# A nanobody at the glutamine loop of RuvX

A glutamine sits in a loop of the Holliday junction resolvase RuvX from Acidocella sp., between an aspartate and an arginine, and its amide can both donate and accept hydrogen bonds. This polar loop and a largely hydrophobic strand nearby form the site addressed by a 125-residue nanobody. Nothing here is measured in the laboratory: all structures and effects on binding are computational predictions.

Target sequence, possibly one domain of the protein: MGLHNLAEFAGLLQPGQRLLALDPGSKRIGVALSDVGRAVASPYRVLARAKMKQNATEIAAICAREGVGGLVVGLALEADQRLGPRAQAARDWAHGISAATGLPVLMVDESLTSFEAHEQMIEAGVSRARRAEVIDKVAAAAILRRAIALLSPR

Starting nanobody: QVQLVETGGGLVQTGGSLRLSCKASGRTSSIYTMGWFRQAPGKERDFVAKIYWKVGVTTYADSVKGRFTISRDNASNMVYLLMNNLKPEDTAVYYCAAQLGPVVAPVDNYENLYWGQGTQVTVSS

The predicted pose of the binder on its target:
């Protein structure tokens, strides 16, 4: 439970448990889900950003239904690689979600994930209007792919 | 484990130029960012520039923007800092830094960075 480094986080996962990535924005939370093998990241849902109790209840229900064993939370480091006020708020939010779900959290730098998500959708021919509708969960999937890559044996 | 070795420091007059180099060795396939920091006597270590290794996106401290250029050569695992129009306030030990993977340390992300031993840059009046 709580926020962990990579080695600790990996050691807390059980076979068959999925990962859930959360990209908390000011108005919306992007959500992505891995497969049971933790090899593929898929956009899952966009939640409205609400108070902790409501969002934690929603996320806990998803985690129970989908068999999630670990959470991945994105945040953006400052240029100088420190946690600025927004990253500190995301960290505090991640602590709250971890406490409510009982699940371990890995924090991942989300720099450039929105850019990557937009480029992926443009290459697939997704319209501008559609991209605006789904960008949050596609960006959450990019965050999850980063975590999957870190957890994979080489 | 990655090891970082800086070269190219030295003494230069105000208005001059230097190019610093940093060679990375070890587990270089996991490099997420590389960058440069500097520490003047009696001061904290300050950010100078970084580059996101795979995509090549760069960021700079305001104090060096327009004068310094960070670049990379992925094939040789080298990162460079071209410093133009040097000023006495640029005098410092310059450190190469690397982050392996995008994992963020919750308290102080500098704990995730690997550091070189540093190279002295002295800018004379």
């Amino acid at each position: 439970m709580g926020l962990h480094n990579l080695a600790e986080f990996a050691g807390l996962l059980q076979p068959g448990q999925r990962l859930l990535a959360l990209d908390p924005g000011s108005k919306r939370i992007g959500v992505a889900l891995s497969d049971v093998g933790r090899a593929v990241a898929s956009p899952y849902r966009v939640l409205a950003r609400a108070k902790m109790k409501q969002n934690a209840t929603e996320i806990a229900a998803i985690c129970a239904r989908e068999g999630v064993g670990g959470l991945v939370v994105g945040l953006a480091l400052e240029a100088d690689q420190r946690l600025g006020p927004r990253a500190q708020a995301a960290r505090d939010w991640a602590h709250g979600i971890s406490a409510a779900t009982g699940l371990p959290v890995l924090m991942v730098d989300e720099s450039l994930t929105s850019f990557e998500a937009h480029e992926q959708m443009i290459e697939a021919g997704v319209s501008r209007a559609r991209r605006a509708e789904v960008i949050d969960k596609v960006a959450a999937a990019a965050i999850l792919r980063r975590a999957i890559a870190l957890l994979s044996p080489r | 484990q990655v090891q970082l070795v800086e070269t190219g420091g030295g003494l230069v007059q105000t208005g001059g130029s230097l190019r610093l180099s940093c060679k990375a060795s070890g587990r270089t396939s996991s490099i997420y960012t590389m960058g440069w920091f500097r520490q003047a006597p009696g001061k904290e270590r300050d950010f100078v520039a970084k580059i996101y290794w795979k995509v090549g996106v760069t960021t700079y401290a305001d104090s060096v923007k327009g004068r310094f250029t960070i670049s990379r050569d992925n094939a040789s695992n080298m990162v460079y800092l071209l410093m133009n129009n040097l000023k006495p306030e640029d005098t410092a030990v310059y450190y190469c830094a690397a982050q392996l993977g995008p994992v963020v340390a919750p308290v102080d992300n500098y704990e995730n960075l690997y550091w070189g031993q540093g190279t002295q840059v002295t800018v004379s009046s």

Numbering runs sequentially along each chain, not by an antibody scheme.

In the starting model, the binder's CDR3 lies along the target strand. Its Pro102 and Val104 form backbone hydrogen bonds with target Asp109 and Met107, while Val103 and Pro106 add hydrophobic packing. Binder Tyr32 hydrogen-bonds to target Asp109 and Arg146, and CDR2 covers target Ser111 and Leu112. The glutamine, Gln81, and its loop meet binder Thr33, Phe47, Lys50 and residues 108 to 110.

Each round makes one or two swaps in the current lead, the best design so far, and is judged against it.

## The Gln81 loop and the CDR3 flanks

Round 1 makes the swap Q99L, and predicted affinity is lower. Binder Gln99, early in CDR3, only grazes target Leu77 and Gln81. The leucine variant yields no reliable pose, so its contacts cannot be read. An amide may suit the surroundings of the target's glutamine better than a hydrocarbon does, but that is an inference. The starting design remains the current lead.

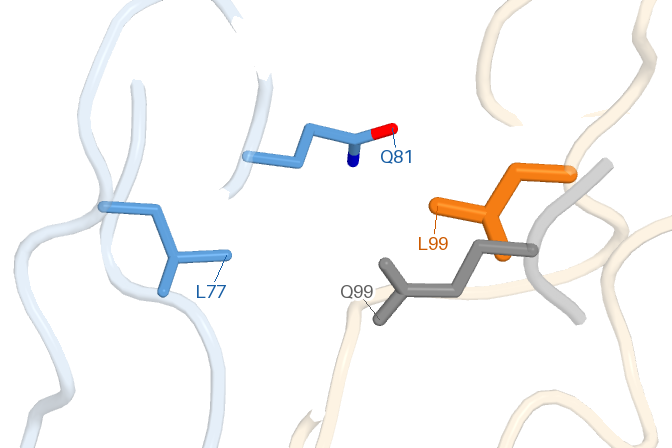
The Q99L swap beside target Leu77 and Gln81, with the old side chain in gray, the new one in orange and target residues in blue. These views use one predicted model apiece and draw its polar contacts as dashes; some don't hold up in repeat predictions, and the text doesn't count them.

Round 2 combines T59L + Y110R, a pair predicted to be advantageous. In CDR2, Thr59 hardly reaches target Ala79, whereas leucine packs against it. In CDR3, Arg110 keeps the tyrosine's hydrogen bond to the backbone of target Asp80 and adds a salt bridge to its side chain. It gives up packing on target Gln81 and stays against target Arg82, now with like charges close together.

The neighbors adjust too: the salt bridge to target Arg82 passes from binder Asp108 to Glu44, and binder Leu113 settles against target Gln81. Either swap could supply the gain, and both enter the current lead.

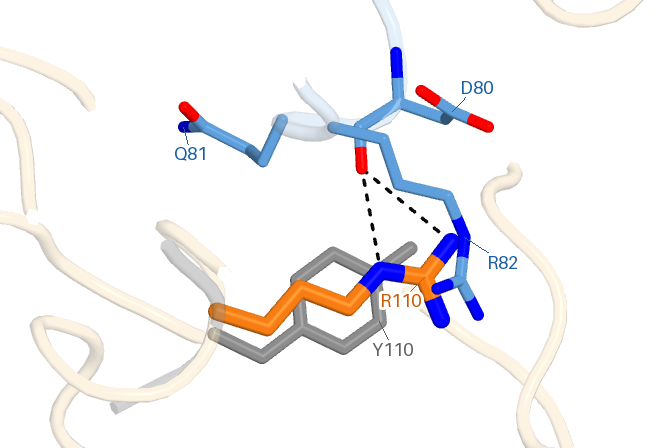
The Y110R swap with target Asp80, Gln81 and Arg82.

In round 3, G101S leaves predicted affinity about the same. Glycine and serine at this CDR3 position both just brush target Leu150, on a helix. Binder Gln99 picks up a hydrogen bond to target Gln81 without any clear benefit, and the swap is not kept.

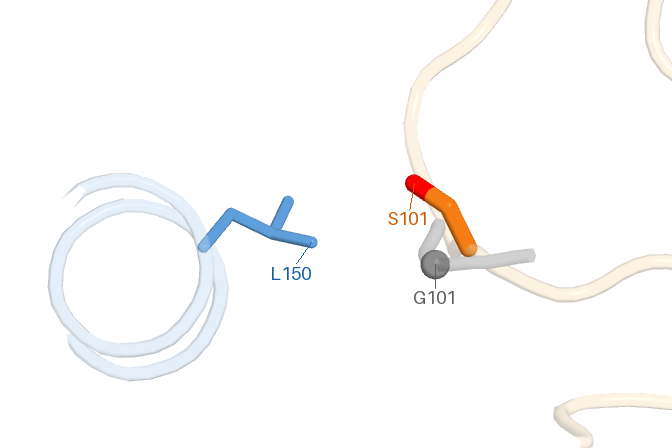
The G101S swap near target Leu150.

Round 4 tries L59A + A105P and is predicted to be damaging. Alanine at 59 loses most of the leucine's contact with target Ala79. In CDR3, Ala105 lightly touches target Leu83 and Met107, while proline makes no lasting contact, and neighboring binder Val104 comes off target Val108. The shorter side chain or a constrained backbone could be responsible, and neither swap is retained.

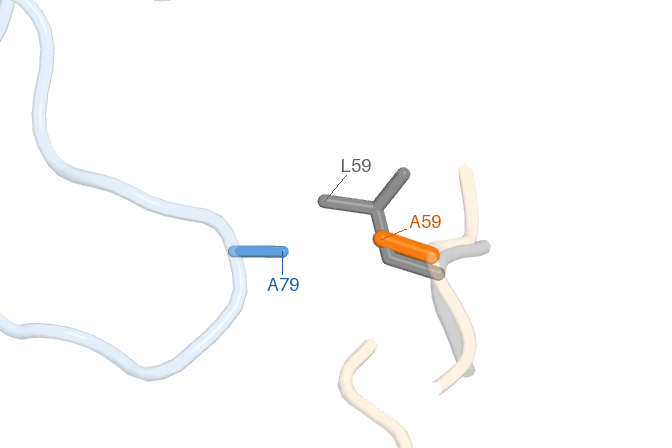
The L59A swap beside target Ala79.

## The strand and its borders

Predicted affinity is lower with Y32P, the swap in round 5. Tyr32 in CDR1 packs on target Asp109 and hydrogen-bonds to both it and target Arg146. Proline has neither the reach nor a polar group, and holds no stable contact with the target. Hydrogen bonds around target Gln81 reshuffle, but losing the tyrosine's interactions is the likeliest cause. Tyr32 stays.

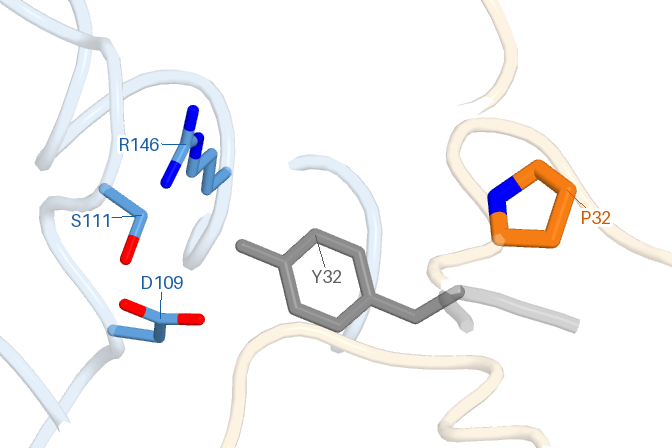
The Y32P swap with target Asp109, Ser111 and Arg146.

Round 6 introduces L59M + P106M, which also lowers predicted affinity. Met59 packs on target Ala79 as leucine does. Met106 preserves the proline's packing on target Leu3 and Met107 and its backbone hydrogen bond to target Arg91, although binder Val104 loses its packing on target Met107. Such similar contacts explain little. Flexible methionines may cost more to order on binding, but the pair is set aside without showing which swap matters.

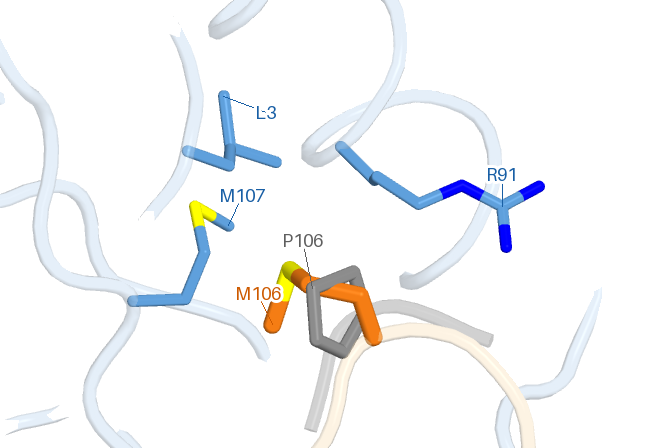
The P106M swap among target Leu3, Arg91 and Met107.

Round 7 brings D108I, predicted to be severely damaging. Binder Asp108 in CDR3 has only a glancing contact with target Arg82 in the current lead, yet the isoleucine variant cannot be placed with confidence. That contact does not account for so large an effect. The aspartate may help shape CDR3 or offset nearby positive charge, and it is retained.

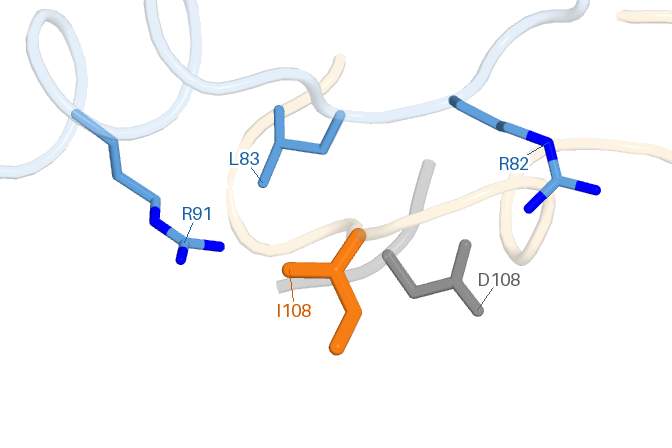
The D108I swap near target Arg82, Leu83 and Arg91.

## Around Gln81 and the neighboring helix

With T33L in round 8, predicted affinity is higher. Thr33 in CDR1 hydrogen-bonds to target Gln81, which leucine only skims. The glutamine also loses a hydrogen bond from binder Asn109, but gains bonds from binder Lys50 and Gln99, and framework Phe37 now packs on target Asp80. The benefit plausibly comes from this rearrangement, showing that a hydrogen bond can be given up when other partners are available. Leu33 joins the current lead.

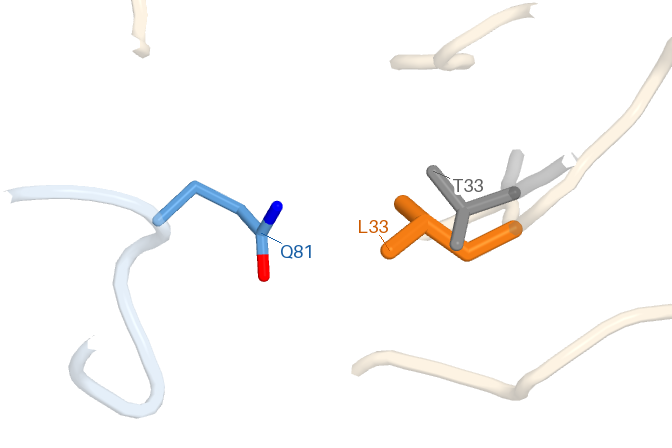
The T33L swap next to target Gln81.

Round 9 tests R110L, which is predicted to be tolerated, with no clear gain or loss. Leucine gives up the arginine's salt bridge and hydrogen bond to target Asp80 and packs on target Gln81 and Arg82. It also removes the like-charge pairing with that arginine, so the effects may cancel. The salt bridge appears dispensable, though the current lead keeps Arg110.

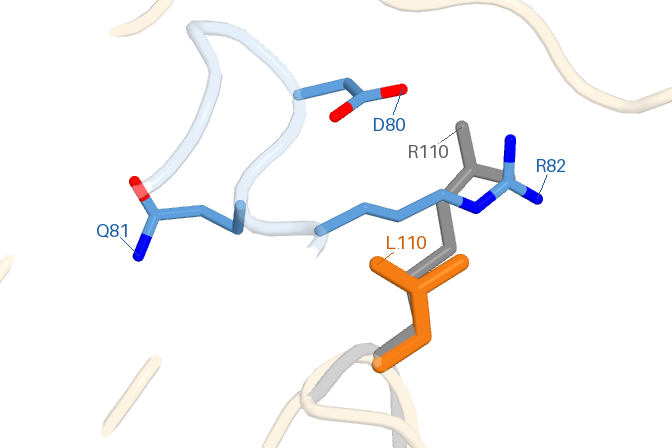
The R110L swap with target Asp80, Gln81 and Arg82.

For Y32Q + L113N in round 10, predicted affinity is much lower. In the current lead, binder Tyr32 links target Asp109 and Arg146, and binder Leu113 in CDR3 rests on target Gln81. No trustworthy pose emerges for the variant. Both swaps trade packing surface for an amide, which may weaken two parts of the interface at once, but their effects cannot be separated. Both are dropped.

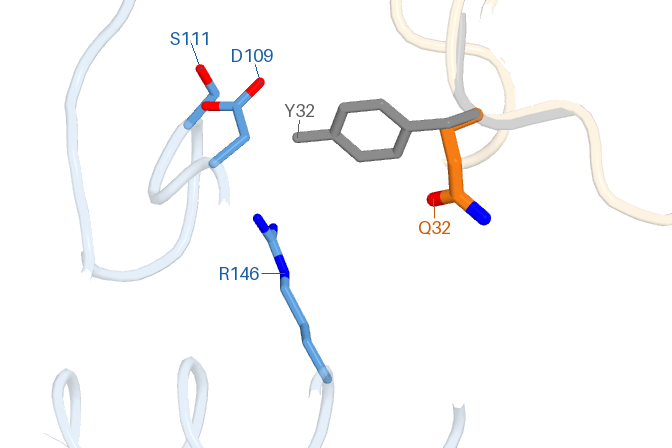
The Y32Q swap with target Asp109, Ser111 and Arg146, the variant laid onto the earlier design's pose.

Round 11 returns to G101S, and this time it is predicted to be advantageous. Gly101 has no persistent target contact here, and serine merely grazes target Leu150, so contacts do not explain the gain. Serine might restrict the backbone just ahead of the strand-pairing residues. The only sequence difference from round 3 is binder Leu33, so the effect may depend on context or partly reflect variation between predictions. Ser101 is carried forward.

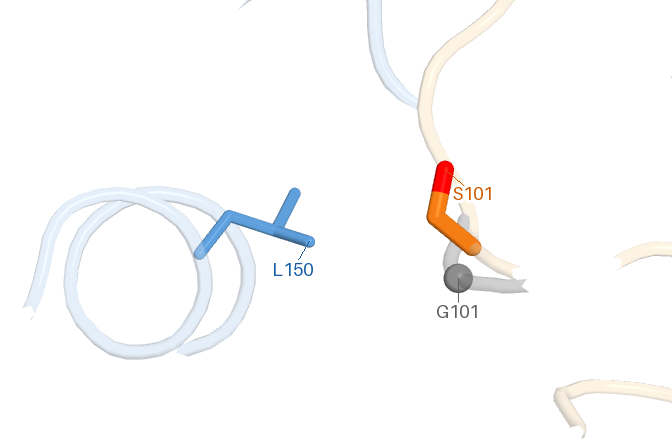
The G101S swap and target Leu150.

## CDR3 against the target loop

N109L, in round 12, sharply lowers predicted affinity. Binder Asn109 packs on target Leu77 and hydrogen-bonds to the backbone of target Gln81. Leucine is similar in size, but its side chain cannot form that bond and it finds no consistent contact. Adjacent binder Arg110 also loses its hydrogen bond, salt bridge and packing with target Asp80. The asparagine seems to position this whole stretch, and it stays.

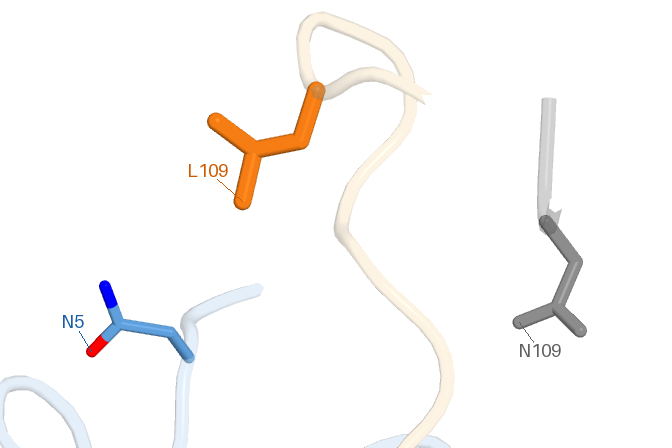
The N109L swap with target Asn5, the old binder laid onto the new pose.

Round 13 puts N109G at the same position and is predicted to be damaging, though less severely. Glycine only skirts target Leu77, Gln81 and Leu83. Binder Arg110 gains packing and a backbone hydrogen bond with target Gln81, which may partly compensate, while binder Pro106 leaves target Met107. Both replacements lack the amide, supporting the idea that Asn109 supplies a well-placed polar group as well as bulk. The current lead is unchanged.

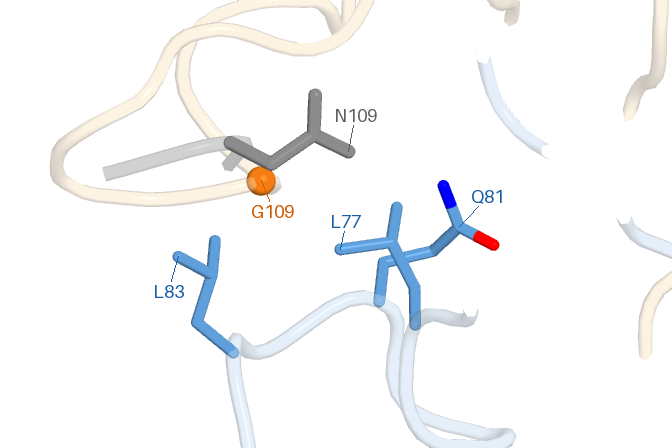
The N109G swap near target Leu77, Gln81 and Leu83.

In round 14, R110P gives lower predicted affinity. Proline keeps none of the arginine's contacts with target Asp80 and Arg82. Binder Asn109 also comes off target Leu77, and binder Pro106 loses packing on target Arg91 and Met107. Since leucine is tolerated here, lost charge is an unlikely full explanation. More probably, proline distorts the backbone and cannot reach the target loop. It is not adopted.

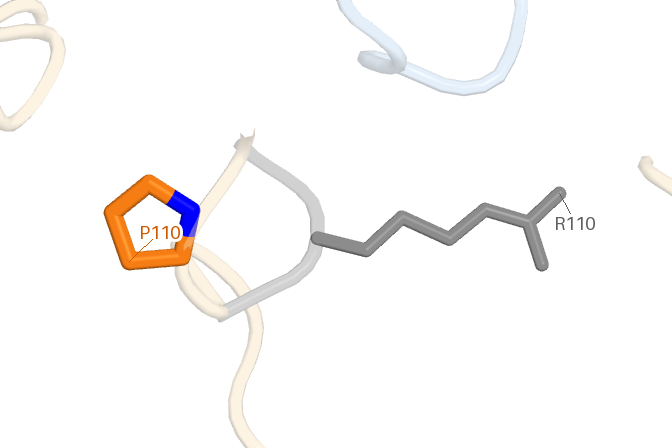
The R110P swap, with the old binder laid onto the new pose and no target residue close enough to be drawn.

## The strand, Arg146 and the Ser111 loop

Round 15 makes P102R, and predicted affinity falls. Binder Pro102 packs on target Val108, Arg146 and Leu150. Arginine keeps the backbone pairing with target Asp109 and adds a hydrogen bond to that backbone, but loses the valine and leucine contacts and brings positive charge close to target Arg146. Binder Tyr32 and Tyr52 lose their hydrogen bonds to target Arg146 and Ser111, respectively. The spot appears to suit a compact, uncharged residue, and proline stays.

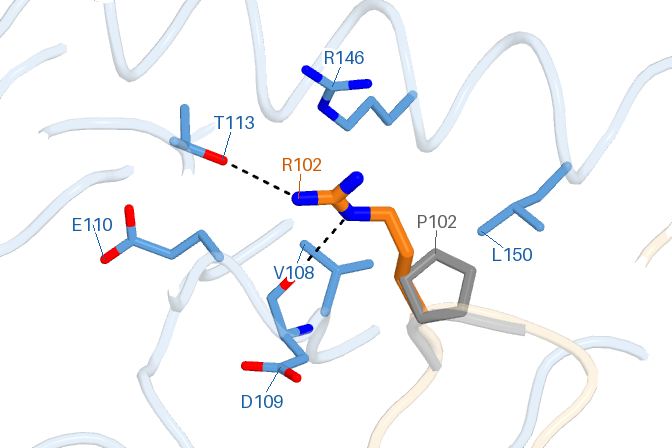
The P102R swap among target Val108, Asp109, Arg146 and Leu150.

The pair in round 16, L59F + V104W, is predicted to be highly damaging. Phe59 packs on target Leu112 in place of Ala79. Trp104 keeps the backbone bond to target Met107 and packing on it and Leu75, but exchanges target Leu77, Val108 and Asp109 for Leu83 and Arg91. Binder Pro106 loses its hold on target Arg91 and Met107. The indole may be too bulky for the valine's place, although phenylalanine could share the blame. Neither is kept.

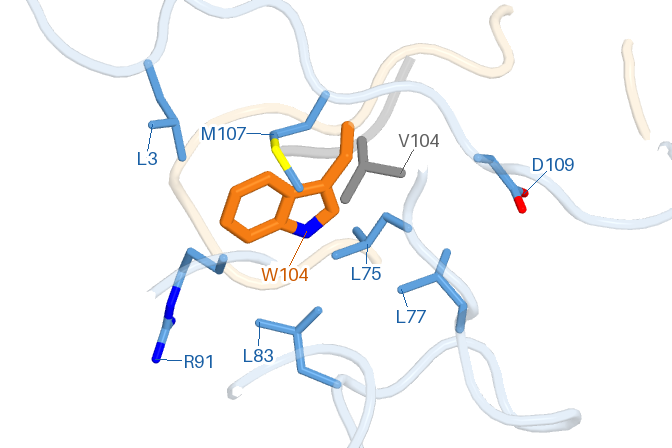
The V104W swap amid target Leu75, Leu77, Leu83, Arg91 and Met107.

Round 17 applies Y32R + S101G, and predicted affinity is far lower. Arg32 forms a salt bridge with target Asp109 but sits near the like charge of target Arg146, whereas tyrosine hydrogen-bonds to both. Gly101 loses the serine's faint contact with target Leu150, and binder Val103 comes off target Leu106. Glycine alone is already the poorer option in round 11, so the arginine cannot be assigned the whole loss. The current lead stands.

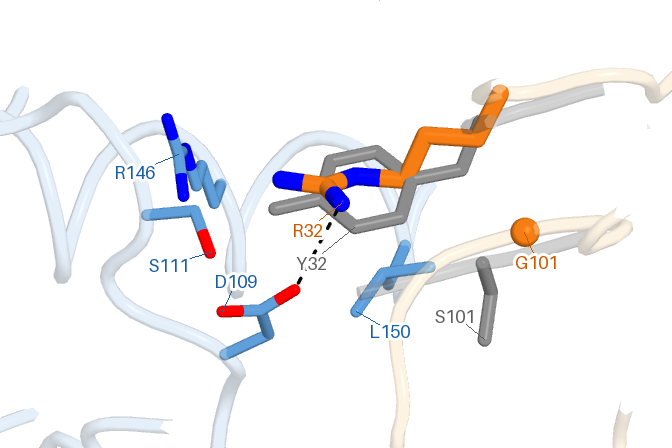
The Y32R + S101G swaps with target Asp109, Ser111, Arg146 and Leu150.

Y52F, in round 18, leaves predicted affinity essentially unchanged. Removing the hydroxyl from this CDR2 tyrosine ends its hydrogen bond to target Ser111, while the ring still packs on target Ser111 and Leu112. Packing therefore seems to be its main contribution. The current lead keeps Tyr52.

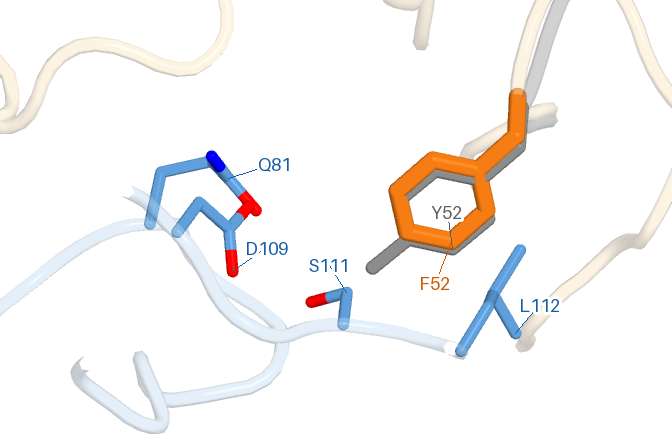
The Y52F swap beside target Ser111 and Leu112.

## What this RuvX surface wants

The best design overall is the one from round 11, carrying T33L + T59L + G101S + Y110R. Its interface is modelled with confidence, and its predicted affinity is much higher than that of the starting nanobody.

Final sequence: QVQLVETGGGLVQTGGSLRLSCKASGRTSSIYLMGWFRQAPGKERDFVAKIYWKVGVTLYADSVKGRFTISRDNASNMVYLLMNNLKPEDTAVYYCAAQLSPVVAPVDNRENLYWGQGTQVTVSS

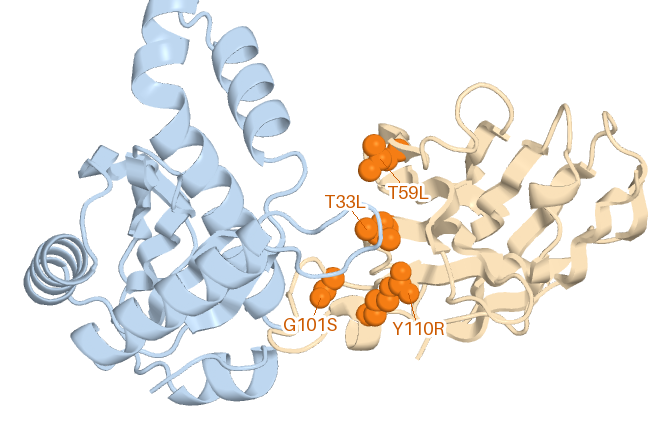
The whole final complex, with the target in pale blue, the binder in pale orange and the side chains that differ from the start as orange spheres.

Along the target strand, the predictions favor compact hydrophobic residues at binder Pro102, Val103, Val104 and Pro106, with backbone pairing to target Met107 and Asp109. They favor Tyr32, a neutral aromatic able to hydrogen-bond to both target Asp109 and Arg146. At binder position 52, either tyrosine or phenylalanine serves, and Ser101 is preferred in the final context for uncertain reasons.

Around target Gln81, the predictions favor polar partners at binder Lys50, Gln99 and Asn109, with Leu33 alongside and Asp108 preserved. Binder Leu59 covers target Ala79, although its contribution is never isolated. Binder position 110 accepts arginine or leucine, both of which stay against the target loop.

The predictions argue against positive charge beside target Arg146, proline at binder positions 32 and 110, and hydrophobic replacements for binder Gln99, Asp108 or Asn109. On the evidence of paired swaps only, they also discourage bulkier side chains at binder positions 104 and 106.